Our target is the group-specific protein from Bacillus, and the binder is a small designed protein of two helices.

Target sequence: MNQDTKRFIYNIEQKMAICFEEVSKSIQSGEQECFKNNILNILSDVSIMVRLTEVYMLIEQESTKELEQLQDKLVQGQIYFETEYTK
Starting binder: KKKKKKKRKKQKKKLKKIKKSLKKAKKILKSSSNNEDIIYAYIMIKESRKLLTILLRDVIDDILN

In silico complex, binder last:
């Protein structure tokens, strides 16, 4: 894994830590109308980390064939997820 | 050289649980206007993120070895 990827993950983690603190403050103060958007932003960032974790698990397996098969499945999975969510 | 298949099996199981929690939280956020439900979804996301951060670092450490 290269340094640019490590920096990207670190930046996402720092962004999420800030968002978590802001949401916690909003809940404690009772200002509830604005925290849903912050929660959705956190969910989006966490979803990115899930995808990165899946990719890195495949890299650890070191299989070029498995990476090519995963690329095909990710294309099909993206179509499947879009269809599932639009229904 | 690489005898980490048992560890990776545990890592994949943890990720699957995290994805299930996030999917449930997403459903609550899409369908609910109730602040109590939104706070439940937030707690689920907060816990999932804590577990995911640990898991991702563990996976990255395995790659670096």
């Amino acid at each position: 894994m290269n340094q640019d990827t490590k920096r990207f993950i670190y930046n996402i983690e720092q962004k999420m830590a800030i968002c978590f603190e802001e949401v916690s403050k909003s809940i404690q103060s009772g200002e509830q109308e604005c925290f849903k958007n912050n929660i959705l932003n956190i969910l989006s960032d966490v979803s990115i980390m899930v995808r990165l974790t899946e990719v890195y698990m495949l890299i650890e397996q070191e299989s070029t064939k498995e990476l090519e098969q995963l690329q095909d499945k990710l294309v099909q999975g993206q179509i499947y997820f879009e269809t599932e969510y639009t229904k | 050289k690489k005898k980490k298949k048992k560890k990776r099996k545990k890592q994949k199981k943890k990720l699957k649980k995290i994805k299930k929690s996030l999917k449930k939280a997403k459903k609550i956020l899409k369908s609910s206007s109730n602040n109590e439900d939104i706070i439940y979804a937030y707690i689920m996301i907060k816990e999932s993120r804590k577990l995911l951060t640990i898991l991702l670092r563990d996976v990255i450490d395995d790659i670096l070895n």

Everything I show you, structures and rankings alike, is a computed prediction, and nothing here has been tested at the bench.

## Round 1: K19E and V59L

The first mutations are K19E, in the binder's first helix, and V59L, in its second. Together they rank worse, so the starting design remains the working design. Before the change, Lys19 forms a salt bridge with the target's Glu54 and rests on Val50, while Val59 sits against Tyr56 and Met57. The variant's complex isn't predicted reliably enough to read new contacts. A likely factor is charge: Glu19 would face Glu54, negative against negative. What V59L contributes is unknown.

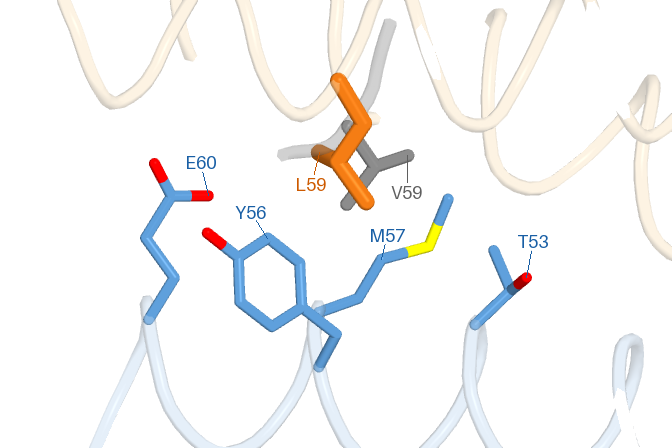
Close-up of V59L near the target's Thr53, Tyr56, Met57 and Glu60, with the old side chain in gray, the new one in orange and the target's residues in blue. Throughout, dashed lines are the polar contacts of just the one model drawn; the text follows the consensus of the predictions, so the two can differ.

## Round 2: K30Q

Now a single mutation late in the first helix, K30Q. By the score it is level with the working design, and it is not carried forward. Lys30 has no steady contact with the target, and neither does Gln30. That probably explains the flat result: a side chain that doesn't meet the target has little to gain or lose there.

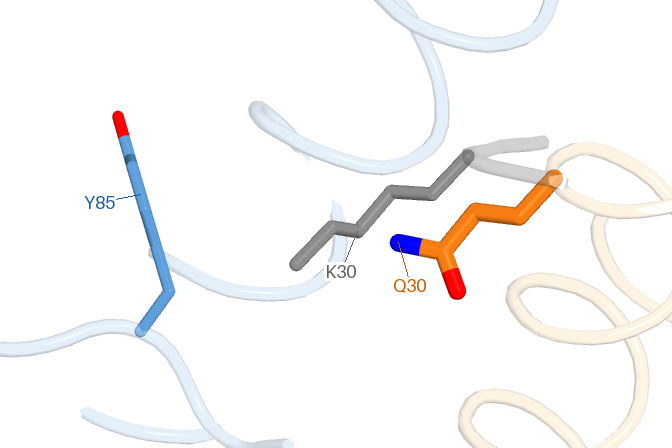
Close-up of K30Q, with the target's Tyr85 drawn.

## Round 3: Y42F and L55I

Both mutations are in the second helix: Y42F and L55I. The pair is a better predicted binder and becomes the working design. Phe42 keeps all of Tyr42's neighbors on the target, Phe20, Val23, Ile27 and Ile39. Leu55 lay against Thr53 and Met57, and Ile55 touches them only loosely. My inference is that the oily surroundings of position 42 suit a ring without a hydroxyl. The contacts at 55 look weaker, so that mutation may simply be riding along.

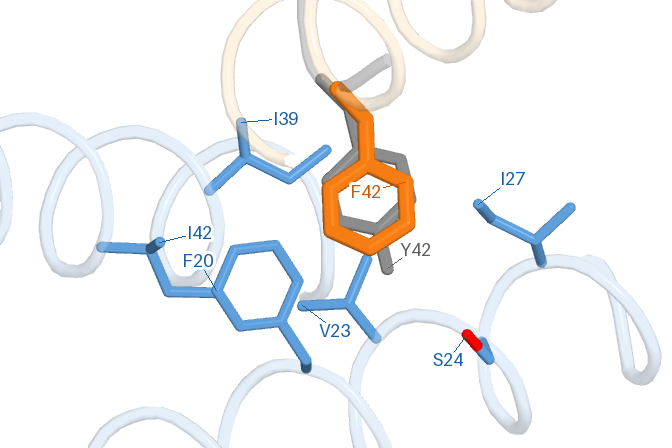
Close-up of Y42F among the target's Phe20, Val23, Ile27 and Ile39.

## Round 4: L56F and D62S

Next come L56F and D62S, again in the second helix. This pair is superior by the score, and both mutations are carried forward. Leu56 touches the target's Ile9, Met49 and Thr53; Phe56 keeps those and adds Leu52 and Tyr56. Asp62 sits near Glu60, a clash of like charges, whereas Ser62 hydrogen-bonds to Glu60. More hydrophobic contact and less repulsion both plausibly help, but we can't divide the credit.

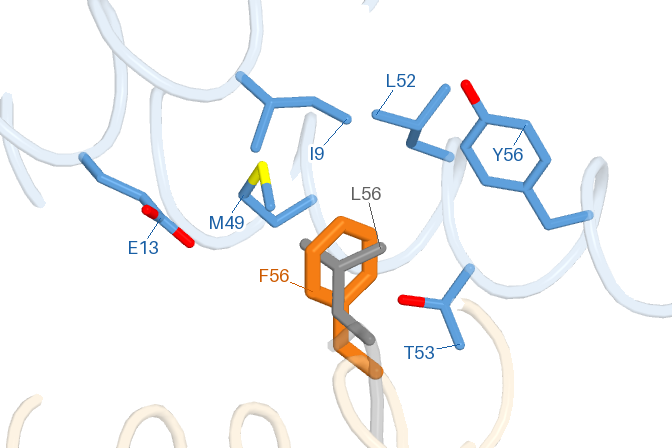
Close-up of L56F beside the target's Ile9, Met49, Leu52, Thr53 and Tyr56.

## Round 5: I43F, R49F and R57F

Three mutations put phenylalanines along the second helix: I43F, R49F and R57F. The triple ranks better and is the new working design. Ile43 had no steady contact, and Phe43 reaches the target's Phe20 and Val23. Arg49 lay on Phe20 and Val46; Phe49 settles among Ile12, Glu13, Met16, Val46 and Met49. Arg57 gives up a salt bridge with Glu13, and Phe57 meets Met1 instead. The added hydrophobic contact probably outweighs the lost salt bridge, though no single mutation is isolated.

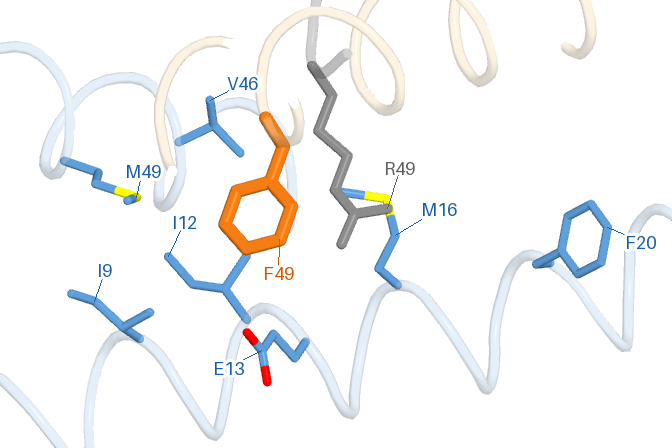
Close-up of R49F with the target's Ile12, Glu13, Met16, Val46 and Met49.

## Round 6: K26I and F42Y

Here we have K26I in the first helix, and F42Y, which restores the starting residue at 42. The result is far worse, so neither is kept. Ile26 still rests on the target's Leu43, as Lys26 did. Tyr42 gains a hydrogen bond to the backbone of Met16 but loses its side-chain packing there and on Val23. Read with round 3, this suggests that a polar hydroxyl is a poor fit at 42, although each test included a second mutation.

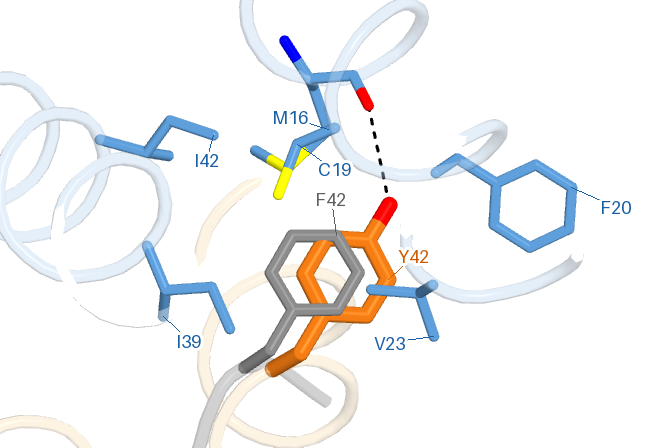
Close-up of F42Y near the target's Met16, Cys19, Phe20, Val23 and Ile39.

## Round 7: L22T, F56V and I63Y

This round combines L22T in the first helix with F56V and I63Y in the second. By the score the triple is far inferior, and the working design stands. Leu22 had covered the target's Leu43 and Val46, Phe56 a broad patch from Met1 to Tyr56, and Ile63 Tyr56 and Glu60. The variant's placement is too uncertain to say what replaces those contacts. Two of the three swaps shrink a hydrophobic side chain, which may be part of the problem.

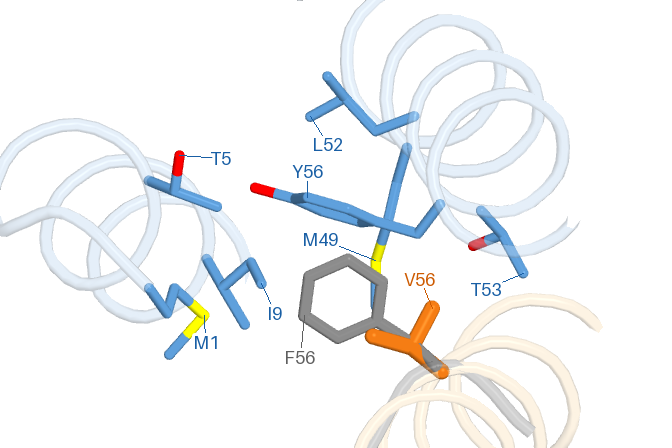
Close-up of F56V, laid onto the earlier design's pose, with the target's Met1, Thr5, Ile9, Met49, Leu52, Thr53 and Tyr56.

## Round 8: N35Y

One mutation, at the start of the second helix: N35Y. It ranks better, and Tyr35 joins the working design. Asn35 rests on the target's Gln32 and hydrogen-bonds to the backbone of Glu33. Tyr35 keeps Gln32, adds Phe35 of the target, and hydrogen-bonds to Ser26 instead. Tyrosine plausibly suits this spot because it offers an aromatic face and a polar group at once. With nothing else changed, the credit belongs to this mutation.

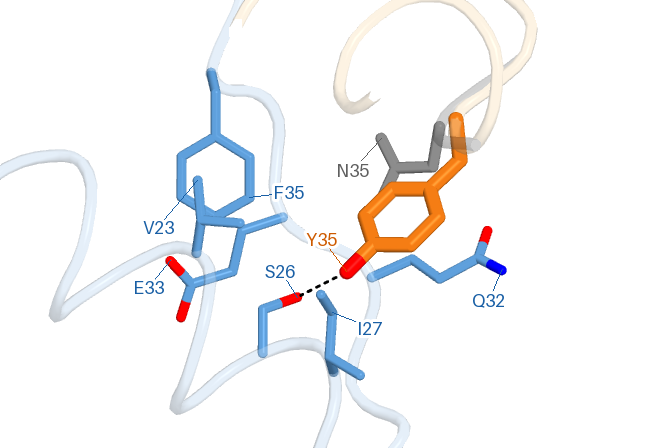
Close-up of N35Y with the target's Ser26, Gln32, Glu33 and Phe35.

## Round 9: L15R, F49Y and F56L

We try L15R in the first helix, plus F49Y and F56L in the second. The combination is a far poorer predicted binder and is dropped. Arg15 gains a salt bridge with the target's Glu54, but Lys19 loses its own to that same residue. Tyr49 gives up Ile12 and Glu13 and picks up Phe20, while Leu56 holds only Thr53 and Tyr56. Reduced hydrophobic contact at 56 is one likely cause, but the three effects can't be separated.

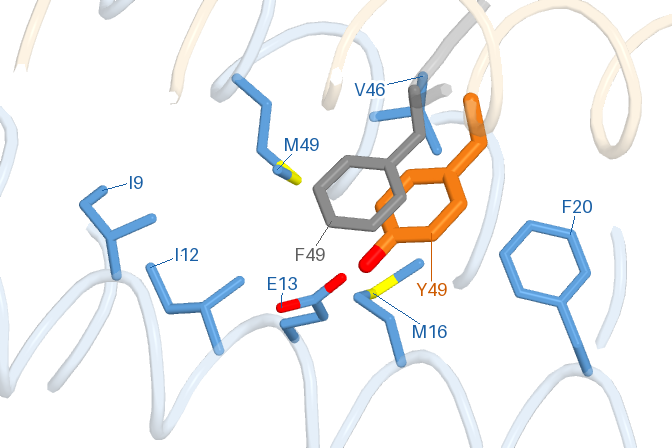
Close-up of F49Y with the target's Ile12, Glu13, Met16, Phe20, Val46 and Met49.

## Round 10: F43L and I63V

Two trims in the second helix: F43L and I63V. The pair ranks worse, and the working design is unchanged. Phe43 had been touching the target's Phe20, and Leu43 makes no steady contact. Val63 keeps both of Ile63's neighbors, Tyr56 and Glu60. Suspicion therefore falls on position 43, where the smaller side chain seems to fall short, but Tyr35 also loses its hydrogen bond to Ser26.

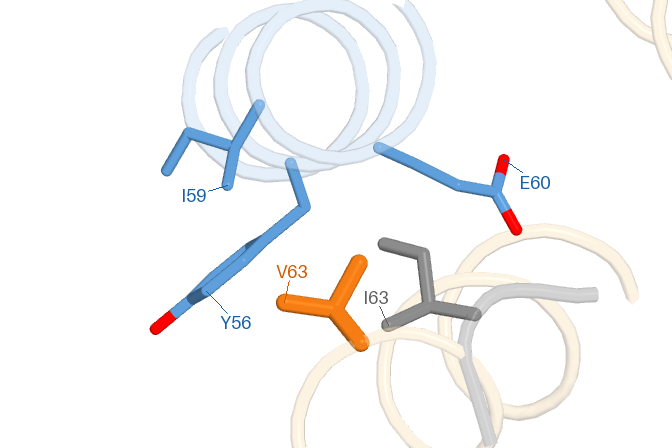
Close-up of I63V with the target's Tyr56, Ile59 and Glu60.

## Round 11: I39N and F56V

Both mutations, I39N and F56V, are in the second helix. Together they are far worse by the score, and we leave them behind. Ile39 had rested on the target's Val23 and Phe35; Asn39 only grazes Phe35. Val56 keeps a faint touch on Thr53 out of all that Phe56 covered. The whole binder also shifts in the model. Putting a polar side chain at 39 and a small one at 56 probably weakens the hydrophobic contact, in shares we can't assign.

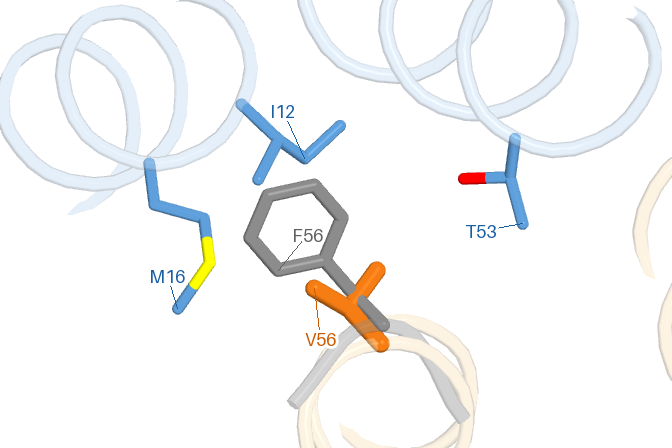
Close-up of F56V, with the old binder laid onto the new pose and the target's Ile12, Met16 and Thr53 drawn.

## Round 12: Y35I and T53V

Now Y35I, at the start of the second helix, and T53V, further along it. This pair ranks far worse and is not adopted. Ile35 still meets the target's Phe35, but the hydrogen bond to Ser26 and the contact with Gln32 are gone. Val53 actually sits more firmly on Met49 than Thr53 did. The likelier culprit is position 35, where isoleucine can't supply the polar half of tyrosine's role.

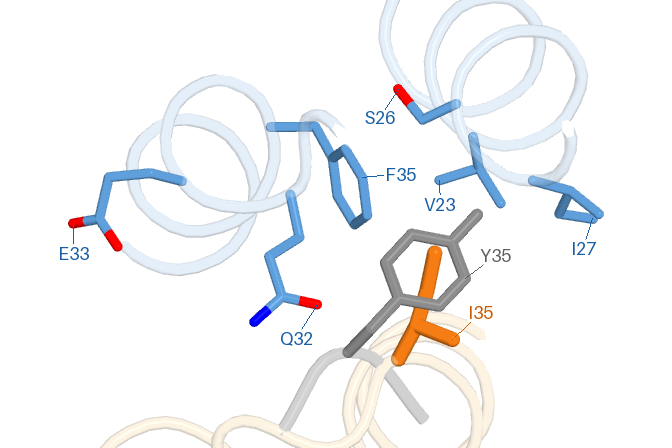
Close-up of Y35I with the target's Ser26, Gln32 and Phe35.

## Round 13: K12I, S32W and I45R

Three mutations are spread across the binder: K12I in the first helix, S32W in the loop and I45R in the second helix. As a predicted binder the triple is far poorer, and the working design holds. Lys12 had lain along the target's Met57, Ile45 on Leu43, and Ser32 had hydrogen-bonded to Lys36 through its own backbone. No dependable pose emerges for the variant. Placing a charge at 45, beside a leucine, is a plausible cost, but the contacts don't settle it.

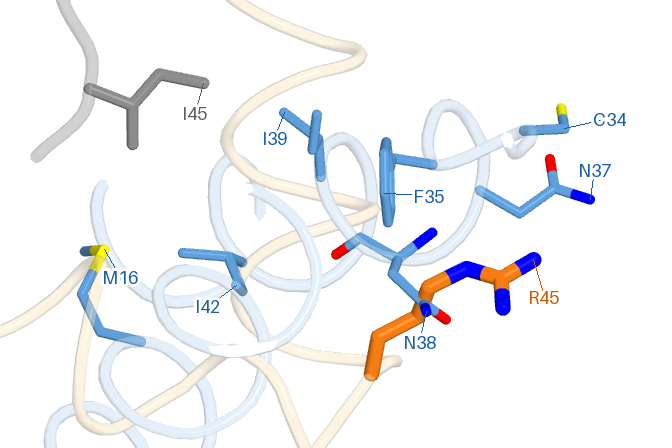
Close-up of I45R, laid onto the earlier design's pose, near the target's Phe35, Ile39 and Ile42.

## Round 14: E36K and I55L

In the second helix we test E36K and I55L, the latter restoring the starting residue. The pair is superior by the score and becomes the working design. Neither Glu36 nor Lys36 of the binder has a steady contact with the target. Leu55 again rests properly on Thr53 and Met57, which Ile55 only brushed. Leucine's better contact may explain the gain, though E36K could contribute in a way the contacts don't show.

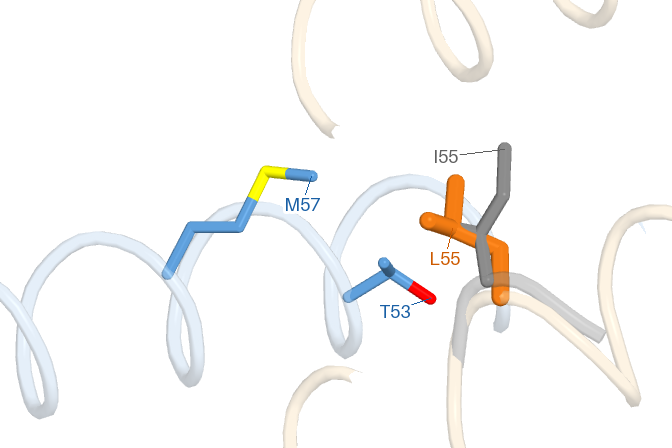
Close-up of I55L with the target's Thr53 and Met57.

## Round 15: F56N

A single mutation, F56N, tests the middle of the second helix's contact surface. It ranks worse, so Phe56 stays. Phe56 touches seven target residues: Met1, Thr5, Ile9, Met49, Leu52, Thr53 and Tyr56. Asn56 keeps Met49 and Tyr56 and hydrogen-bonds to Thr53. One new hydrogen bond apparently doesn't repay that much lost hydrophobic contact. Because the mutation stands alone, this is our cleanest evidence for phenylalanine here.

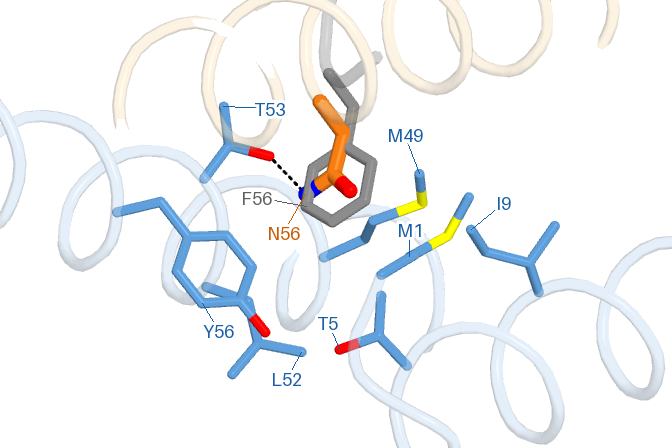
Close-up of F56N with the target's Met1, Thr5, Ile9, Met49, Leu52, Thr53 and Tyr56.

## Round 16: K1N and Y35P

This time K1N, at the binder's first residue, is paired with Y35P. The pair is inferior by the score, and the working design doesn't move. Lys1 lies against the target's Glu68, and Asn1 hydrogen-bonds to it. Pro35 keeps Gln32 but loses the hydrogen bond to Ser26, since its side chain has no polar group to offer. That loss is the more obvious one, though the pairing leaves some doubt.

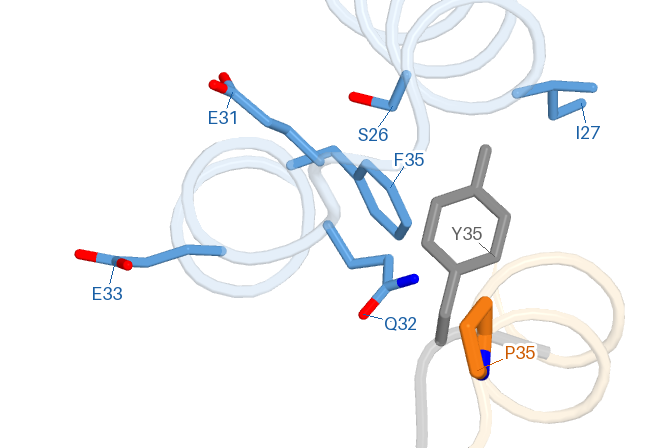
Close-up of Y35P with the target's Ser26, Gln32 and Phe35.

## Round 17: F57L

One mutation near the end of the second helix: F57L. It ranks far worse and is rejected. Phe57 rests on the target's Met1, while Leu57 turns up against Ile9 instead. Elsewhere, Phe42 loses Met16, and Tyr35 trades Ser26 for the backbone of Ile27. The loss of an aromatic ring may matter, but these modest contact changes don't fully explain so large a drop.

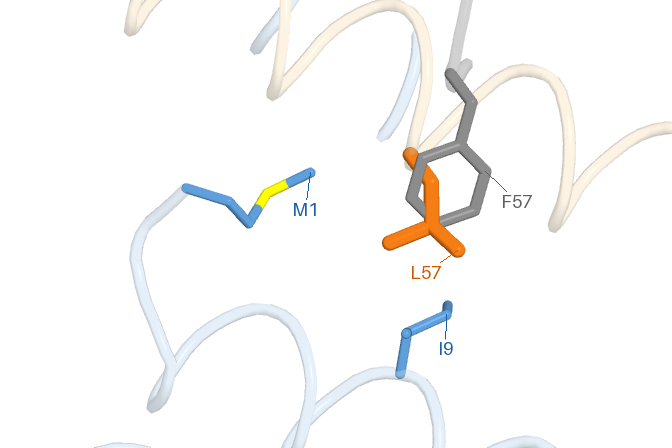
Close-up of F57L with the target's Met1 and Ile9.

## The overall best

The best design is the one from round 14, and it ranks far better than the start.

Final binder: KKKKKKKRKKQKKKLKKIKKSLKKAKKILKSSSNYKDIIYAFFMIKESFKLLTILFFDVIDSILN

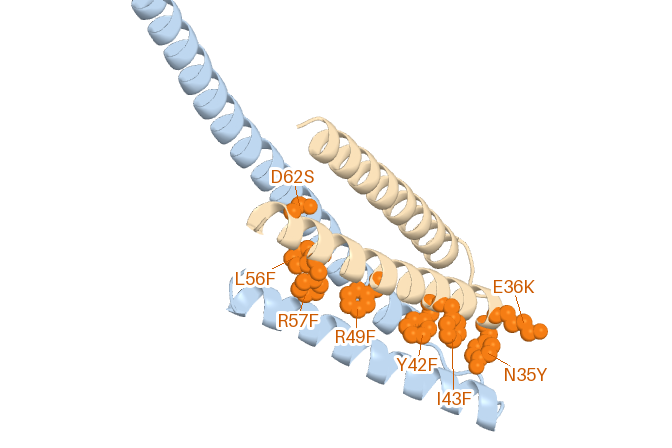
The whole final complex, with the target in pale blue, the binder in pale orange and the side chains that differ from the start as orange spheres.

## What this target wants

The predictions favor a second helix that lays a hydrophobic, largely aromatic face on the target. Phe56 is the anchor: asparagine alone is worse there, and valine and leucine appear only in losing combinations. Phe57 beats leucine in a clean test. Phe42 is preferred to tyrosine in both directions, each time with a companion mutation. Phenylalanine also looks best at 43 and 49, with the same caution.

Position 35 wants both a ring and a polar group. Tyrosine beats asparagine on its own, and isoleucine and proline lose in pairs. At 55, leucine makes the fuller contact, yet isoleucine also came in with a winning pair, so hold that preference loosely.

In the first helix, keep Leu15 and Leu22 hydrophobic and Lys19 positive, facing the target's Glu54. In the second, keep Ile39 and Ile45 hydrophobic. Changes at these positions were tested only in losing combinations, so this is cautious advice.

Avoid negative charge near the target's Glu54 and Glu60; serine at 62 is a reasonable choice beside Glu60. Avoid polar or shortened side chains in the hydrophobic face, even when they offer a new hydrogen bond. And expect little from positions that never meet the target, such as 30.